User: How does this 70-residue minibinder sit on its target, a bacterial pathogenicity locus protein or possibly one domain of it?

Starting design: QSLRERARRLAAEFPGVSRRMLVASGRAVLAEFREEHGESVEEAARRGRLSSDERAEYEFAVLAIALADQ

Target: MSDFKKIPYVGEATEADLLALGYEDIASLKGADPDEMYERTRALGRGSDRCILYVYRMVCYYANTPHPDKAKLKWWIWKD

This is the structural model for those sequences.
Amino acid sequence: MSDFKKIPYVGEATEADLLALGYEDIASLKGADPDEMYERTRALGRGSDRCILYVYRMVCYYANTPHPDKAKLKWWIWKD
Amino acid sequence: QSLRERARRLAAEFPGVSRRMLVASGRAVLAEFREEHGESVEEAARRGRLSSDERAEYEFAVLAIALADQ
């Protein structure tokens, strides 16, 4: 079982998307590129809703930040 | 501006995001606040107990949920 659901707004669907991209846990997201991840999710036919991209930006922030700002753990603030 | 009009403006800030996702997220904000604080965000707002971040989140939630009525 992965640890992705520790991150706010990450549920079963996002966890499955991250596993499908080959990420096994939060640590494996370090250095990942959310735009590249989103394009791969689209290429796999798993969806194109842009909230997927915004969630990916948020989870990459979480993975790269030892003490993440709770106010930044809301996927909608990561919009363009 | 009406609530409906403000909700439509919120949706316009999220091109390519489903209305369903926005509504669900807004509802999650309200539920989480009640769970964490033991009172509604509306009650907390009336009593002046919201931080600026919490107020912004409440504003998002109110507008996002209003999309469900359109």
């Amino acid at each position: 079982m992965s640890d992705f659901k520790k991150i706010p707004y990450v549920g079963e669907a996002t966890e499955a998307d991250l596993l499908a991209l080959g990420y096994e846990d939060i640590a494996s997201l370090k250095g990942a590129d959310p735009d590249e991840m989103y394009e791969r999710t689209r290429a796999l036919g798993r969806g194109s809703d842009r909230c997927i991209l915004y969630v990916y930006r948020m989870v990459c922030y979480y993975a790269n930040t030892p003490h993440p700002d709770k106010a930044k753990l809301k996927w909608w603030i990561w919009k363009d | 501006q009406s609530l409906r009009e403000r909700a439509r403006r919120l949706a316009a800030e999220f091109p390519g995001v489903s209305r369903r996702m926005l509504v669900a997220s807004g509802r999650a904000v309200l539920a989480e606040f009640r769970e964490e604080h033991g009172e509604s965000v509306e009650e907390a707002a009336r009593r002046g107990r919201l931080s600026s971040d919490e107020r912004a989140e409440y504003e998002f939630a109110v507008l996002a949920i209003a999309l469900a009525d359109q």

Advisor: The structures and binding effects here are computed estimates, untested by experiment. The binder gathers around two target tryptophans: its F14, V17, M21, L22 and S25 lie against W75, and its F14, S25, V29 and F60 against W76. In the binder's loop, G16 and S18 hydrogen-bond to target R50 and D49, respectively. Binder E13, E36 and E57 form salt bridges with target K79, K70 and K74. This design is the first running best.

User: Any binding benefit from F14Y with V17M?

Advisor: None. The pair is a large predicted liability. Binder F14 originally rests on target W75, W76 and K79, while V17 nestles among target R50, C51, Y54 and W75. The variant cannot be placed reliably. An added hydroxyl or a longer side chain may crowd this patch.

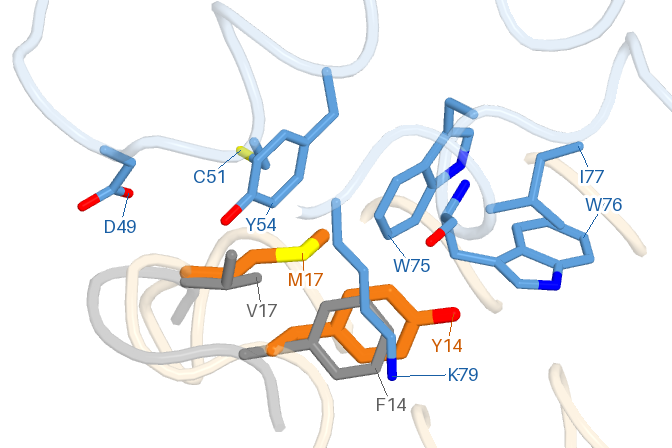
V17M and F14Y near target C51, Y54, W75 and W76, with old side chains gray, new ones orange and target residues blue. These views use one predicted model apiece and draw its polar contacts as dashes; the text counts only contacts that most of the models share.

User: Choose one label for R9A with A31R: beneficial, detrimental or neutral.

Advisor: Neutral, as predicted binding goes. Neither binder position keeps in contact with the target before or after, which probably explains the tolerance. The starting design stays.

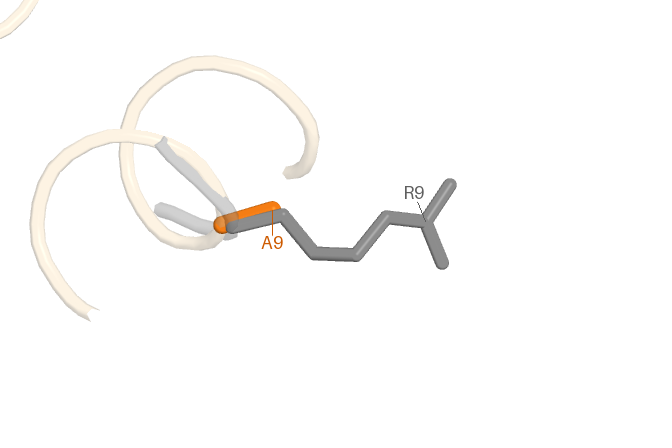
R9A, with no target residue close enough to draw.

User: Does S25W with F60I bind better or worse than the running best?

Advisor: Far worse, by prediction. Binder S25 hydrogen-bonds to target W75 and fits against both tryptophans, while F60 leans on target W76. No dependable binding mode remains. Tryptophan may be too bulky for serine's space, and isoleucine lacks an aromatic face; either could be responsible.

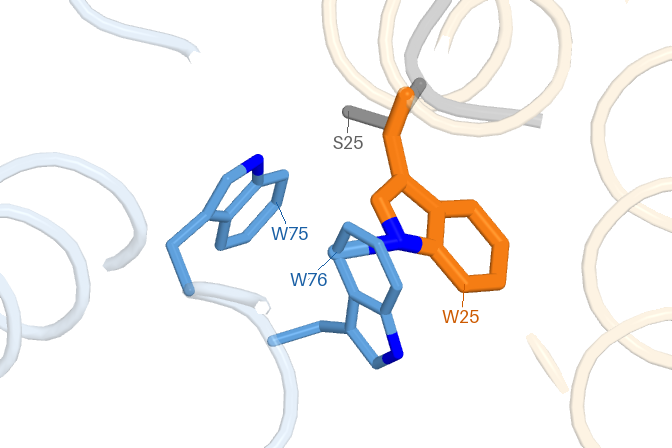
S25W beside target W75 and W76.

User: Is F14I with G16P bad news for binding?

Advisor: Yes, predicted binding suffers greatly, and the binder's placement becomes uncertain. Isoleucine removes the ring that meets the target tryptophans. Binder G16 shares a backbone hydrogen bond with target R50, which proline, rigid and without an amide hydrogen, could disrupt.

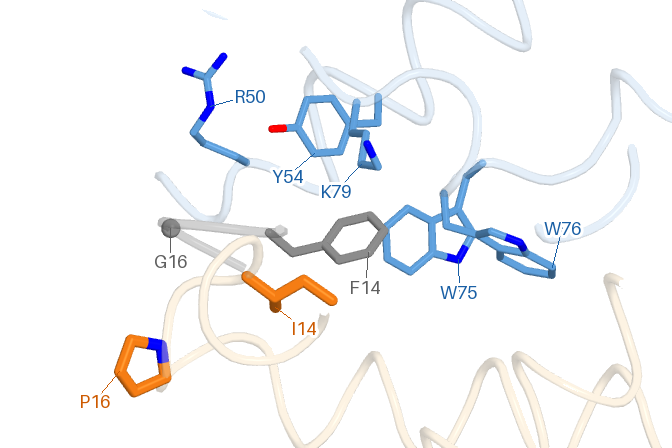
F14I and G16P laid onto the earlier pose, near target R50, W75 and W76.

User: How does F14Y with F60I affect recognition of the target?

Advisor: Modelled recognition suffers badly. Both binder phenylalanines originally touch target W76, and the variant has no trustworthy arrangement. Altering two of that tryptophan's partners may spoil the fit, though their shares cannot be separated.

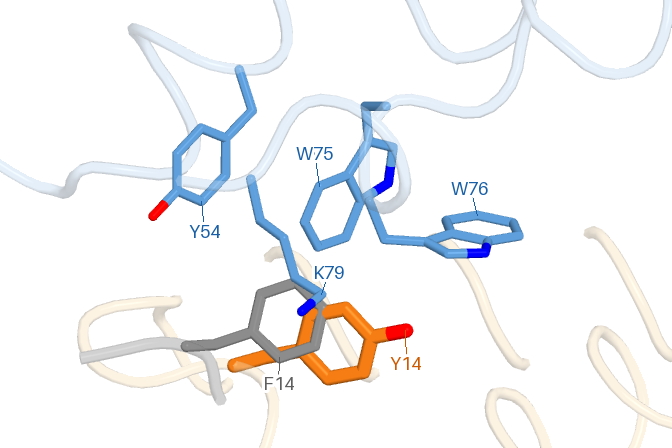
F14Y beside target Y54, W75, W76 and K79.

User: Any benefit from F14S with D53E?

Advisor: None. Expected binding falls steeply, with no clear docking position. Binder D53 only grazes target A71, whereas F14 lies on both target tryptophans. Trading that ring for a small polar group is the likelier cause, but it is not isolated here.

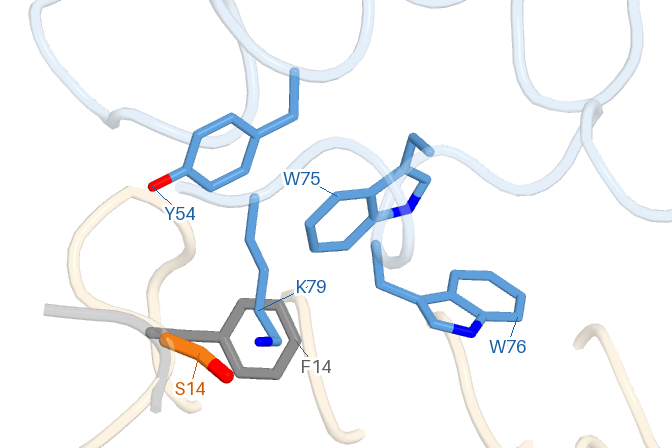
F14S laid onto the earlier pose, near target Y54, W75, W76 and K79.

User: Which label fits E13A with V29A: beneficial, detrimental or neutral?

Advisor: Beneficial, in the prediction. In the binder's first helix, position 13 exchanges its salt bridge with target K79 for a backbone hydrogen bond. In the second, A29 only brushes target Y9 and W76, where valine pressed on W76. Binder E57 gains a hydrogen bond to target Y9 and contact with W76, so the smaller residues may let the interface resettle. This variant becomes the running best.

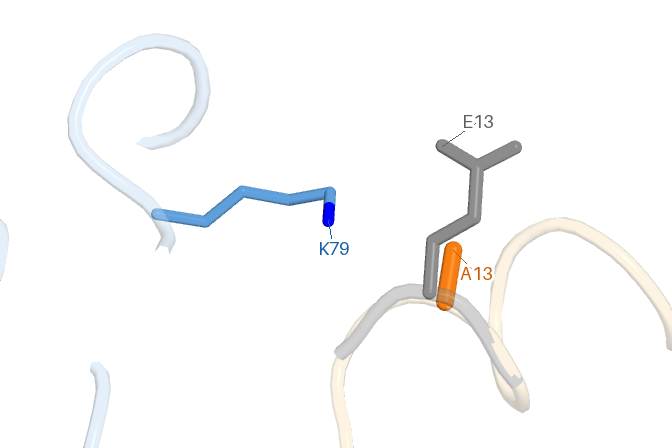
E13A beside target K79.

User: Does D53E with F60V leave binding better or worse?

Advisor: Much worse, as modelled. In the running best, binder D53 sits against target A71 and makes a backbone hydrogen bond with K74, close to the like-charged target D69. The variant has no reliable placement. Longer glutamate might increase that repulsion, and valine might cover target W76 less well than F60.

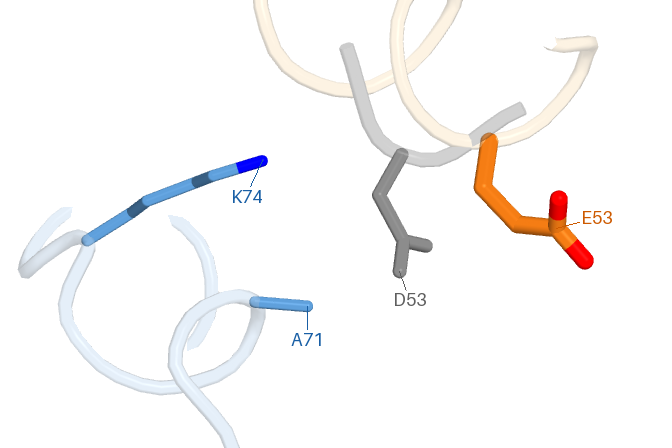
D53E laid onto the earlier pose, near target A71 and K74.

User: Is A28E bad news?

Advisor: No, good news: predicted binding rises. Binder position 28, in the second helix, rests against target Y9 both before and after. Glutamate may offer the ring more surface, but the contacts alone do not explain the gain. A28E joins the running best.

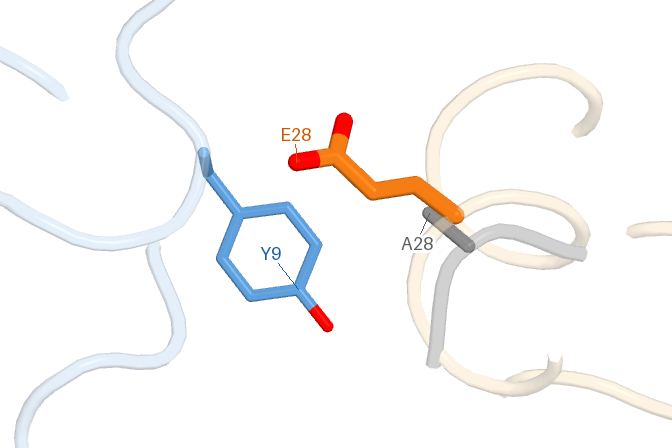
A28E beside target Y9.

User: What does E28N then do to recognition?

Advisor: Predicted recognition suffers greatly. Asparagine hardly reaches target Y9, and binder A13 and D53 lose their backbone hydrogen bonds to target K79 and K74. Since alanine also sits against Y9, length alone seems an insufficient reason; the short polar amide may suit this ring or the helix poorly. E28 stays.

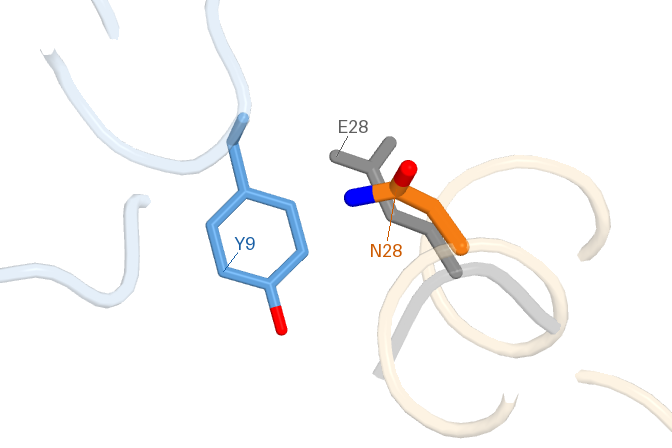
E28N beside target Y9.

User: Any binding benefit from G16H with S18K?

Advisor: None. It is a predicted liability. Binder H16 keeps the backbone bond to target R50 and also leans on it, but K18 retains only the backbone bond to target D49, losing serine's other hydrogen bond. That loss may outweigh the gains, which include binder S25 touching target Y9 and binder D53 pairing with target K74. Neither substitution is kept.

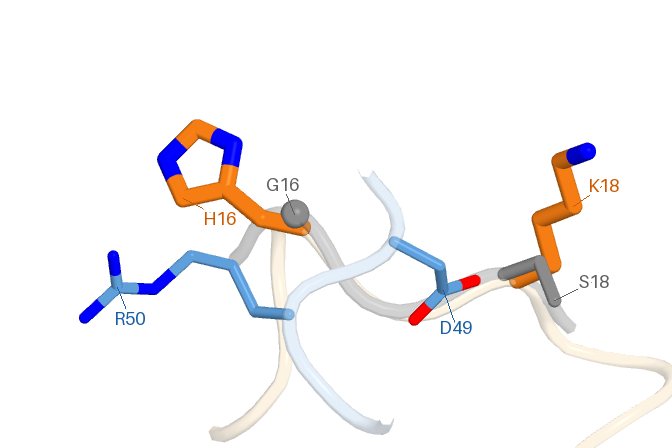
G16H and S18K beside target D49 and R50.

User: Beneficial, detrimental or neutral: V17W with E36Y?

Advisor: Strongly detrimental to predicted binding, with no convincing bound arrangement. Tryptophan probably overfills valine's niche among target R50, C51, Y54 and W75, while tyrosine lacks the charge that pairs E36 with target K70. Both could contribute.

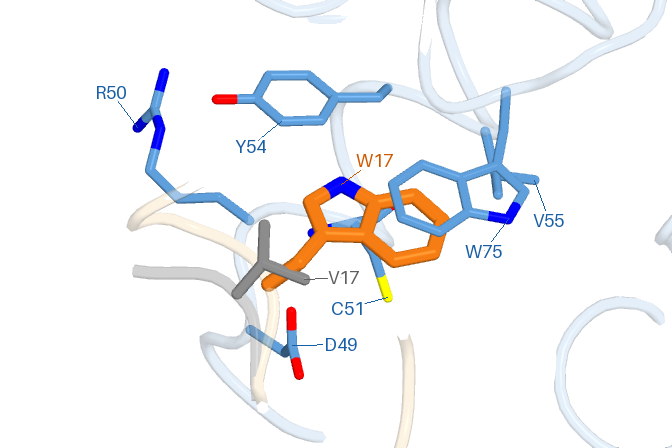
V17W laid onto the earlier pose, near target R50, C51, Y54 and W75.

User: Tell me whether M21S with E32M binds better or worse than the running best.

Advisor: Far better, by prediction. Binder S21 keeps methionine's contact with target C51 and adds a hydrogen bond to D49. Binder E32 has no lasting partner, but M32 lies against target P8 and Y9, whose rings suit a flexible nonpolar chain. Binder S25 and A29 also settle onto Y9, and D53 swaps its backbone bond with target K74 for a salt bridge. Either substitution may drive the gain, and both enter the running best.

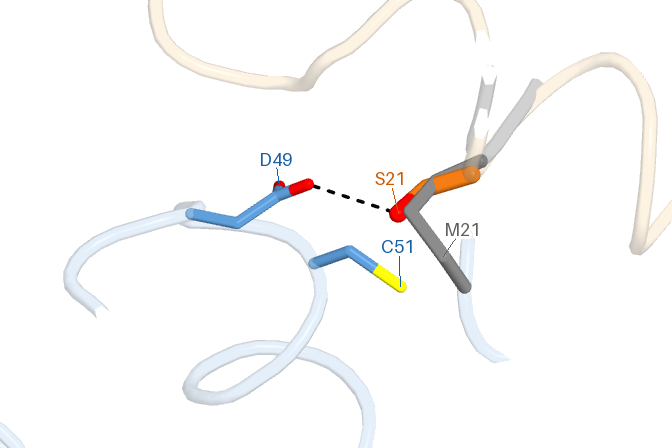
M21S beside target D49 and C51.

User: Frankly, is F14E bad news?

Advisor: Yes, expected binding drops sharply. Binder F14 now rests on target W76 and K79, and glutamate leaves the complex poorly defined despite the nearby lysine. This lone substitution suggests the site needs nonpolar packing more than a complementary charge.

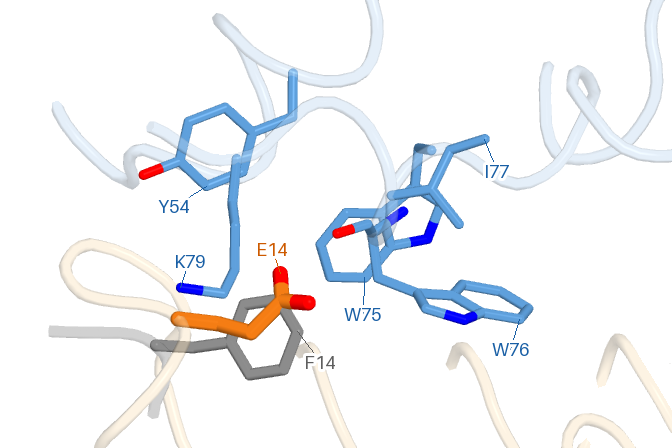
F14E laid onto the earlier pose, near target W75, W76 and K79.

User: Could you explain how S25R with A29N affects recognition?

Advisor: It suffers heavily in the prediction. Binder S25 hydrogen-bonds to target W75, and both S25 and A29 fit against target Y9. The variant finds no dependable position, perhaps because larger polar side chains cannot fit where the helix approaches so closely.

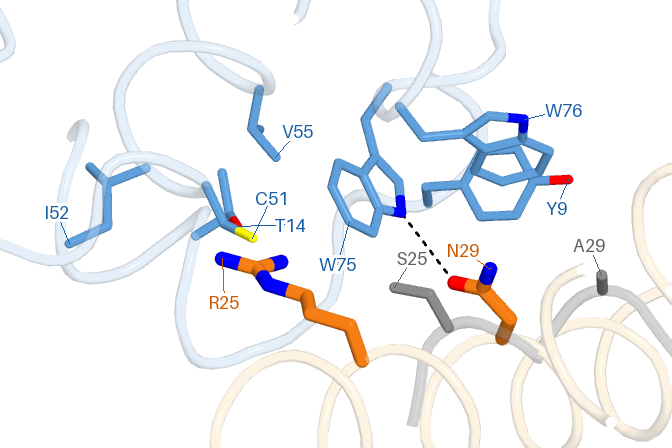
S25R and A29N near target Y9, C51, W75 and W76.

User: Any benefit from S52D?

Advisor: No predicted benefit, no harm. This position in the binder's fourth helix has no persistent target partner as either residue, so the added charge probably matters little. S52 stays.

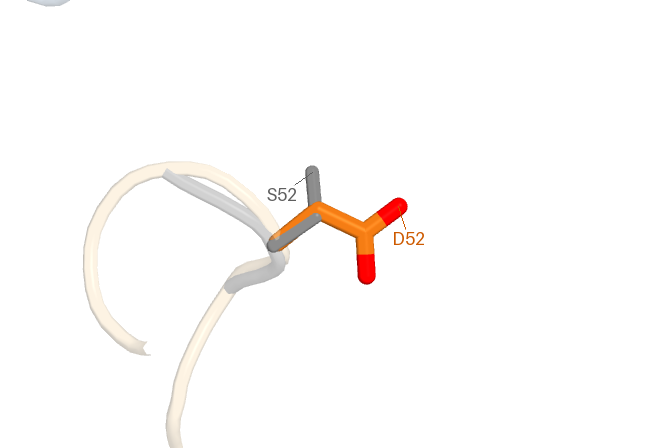
S52D, with no target residue close enough to draw.

User: Which label goes on E36L with F60V?

Advisor: Detrimental, with a large predicted loss. Binder L36 gives up the salt bridge to target K70, while V60 still touches target W76 with a smaller side chain. Binder S25 slips off target Y9, and a new salt bridge from binder E57 to target K74 apparently cannot compensate. The lost charge, the lost ring or both may be to blame.

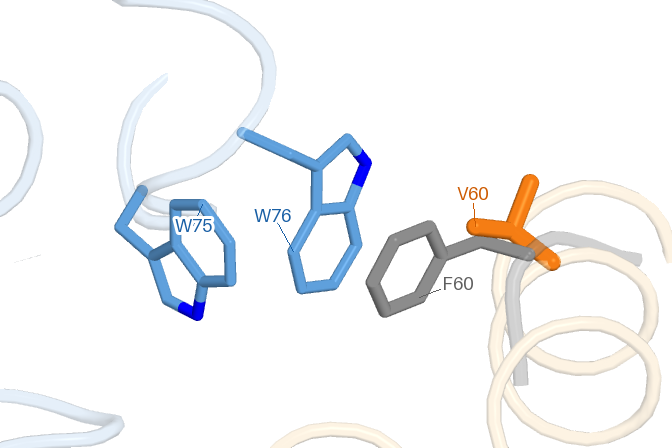
F60V beside target W75 and W76.

User: Is binding better or worse with F14L and E57M?

Advisor: Far worse, as computed, and the placement is unresolved. Leucine is nonpolar but lacks F14's flat face for target W76. Binder E57 lies along target K74 and W76 and hydrogen-bonds to Y9, a bond methionine is unlikely to replace. Either change could explain the drop.

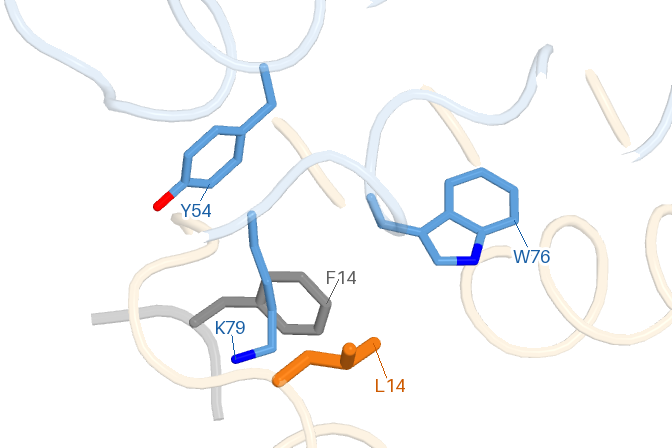
F14L laid onto the earlier pose, near target Y54, W76 and K79.

User: Is E36Q with E57Q bad news for binding?

Advisor: Yes, predicted binding suffers severely. Binder Q36 loses target K70, and Q57 keeps target W76 but leaves Y9 and K74. The backbone bond from binder A13 to target K79 also disappears. Glutamine is about glutamate's size, so charge probably matters at one or both positions.

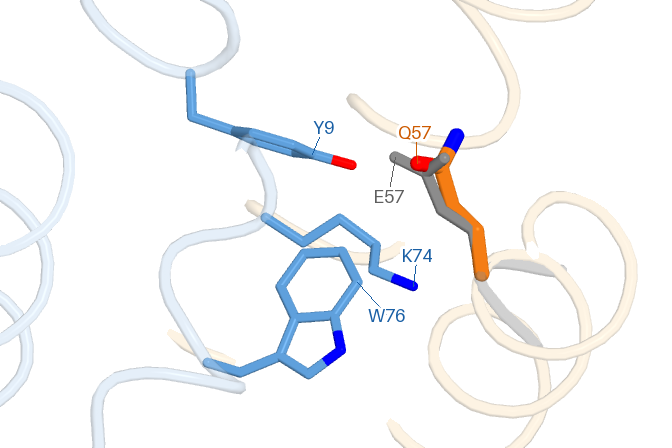
E57Q beside target Y9, K74 and W76.

User: Which design is best overall?

Advisor: The one carrying E13A, M21S, A28E, V29A and E32M. It is predicted to bind far better than the start, with a confidently modelled interface.

Its sequence: QSLRERARRLAAAFPGVSRRSLVASGREALAMFREEHGESVEEAARRGRLSSDERAEYEFAVLAIALADQ

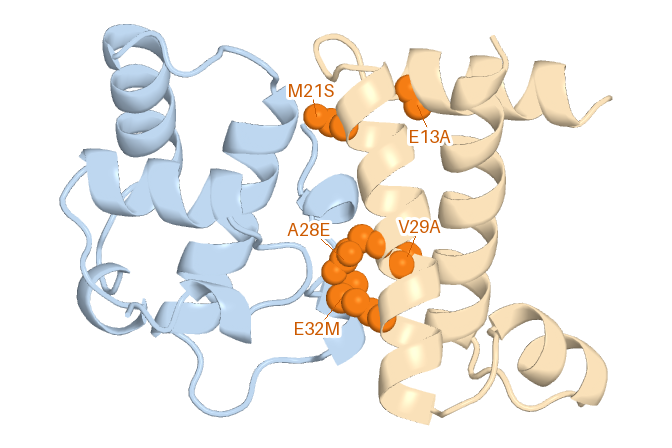
The final complex, with the target pale blue, the binder pale orange and side chains that differ from the start as orange spheres.

User: What does this target want from a binder?

Advisor: The predictions favor a close nonpolar fit around target W75 and W76, supplied by binder F14, V17, L22 and F60, with small S25 hydrogen-bonding to W75. Target D49 and R50 suit compact hydrogen-bonding partners, here binder G16, S18 and S21. Around target P8 and Y9, the favored binder combination is glutamate at 28, alanine at 29 and methionine at 32. Acidic binder residues complete the interface: E36 pairs with target K70, D53 pairs with K74, and E57 hydrogen-bonds to Y9. The salt bridge from binder position 13 appears dispensable.

The predictions argue against replacing the binder's F14 or F60, adding bulk at 17 or 25, putting asparagine at 28, disturbing G16 and S18, or removing the charges at 36 and 57. Most of these cautions come from paired substitutions, so they are less certain for any single position than those against F14E and E28N.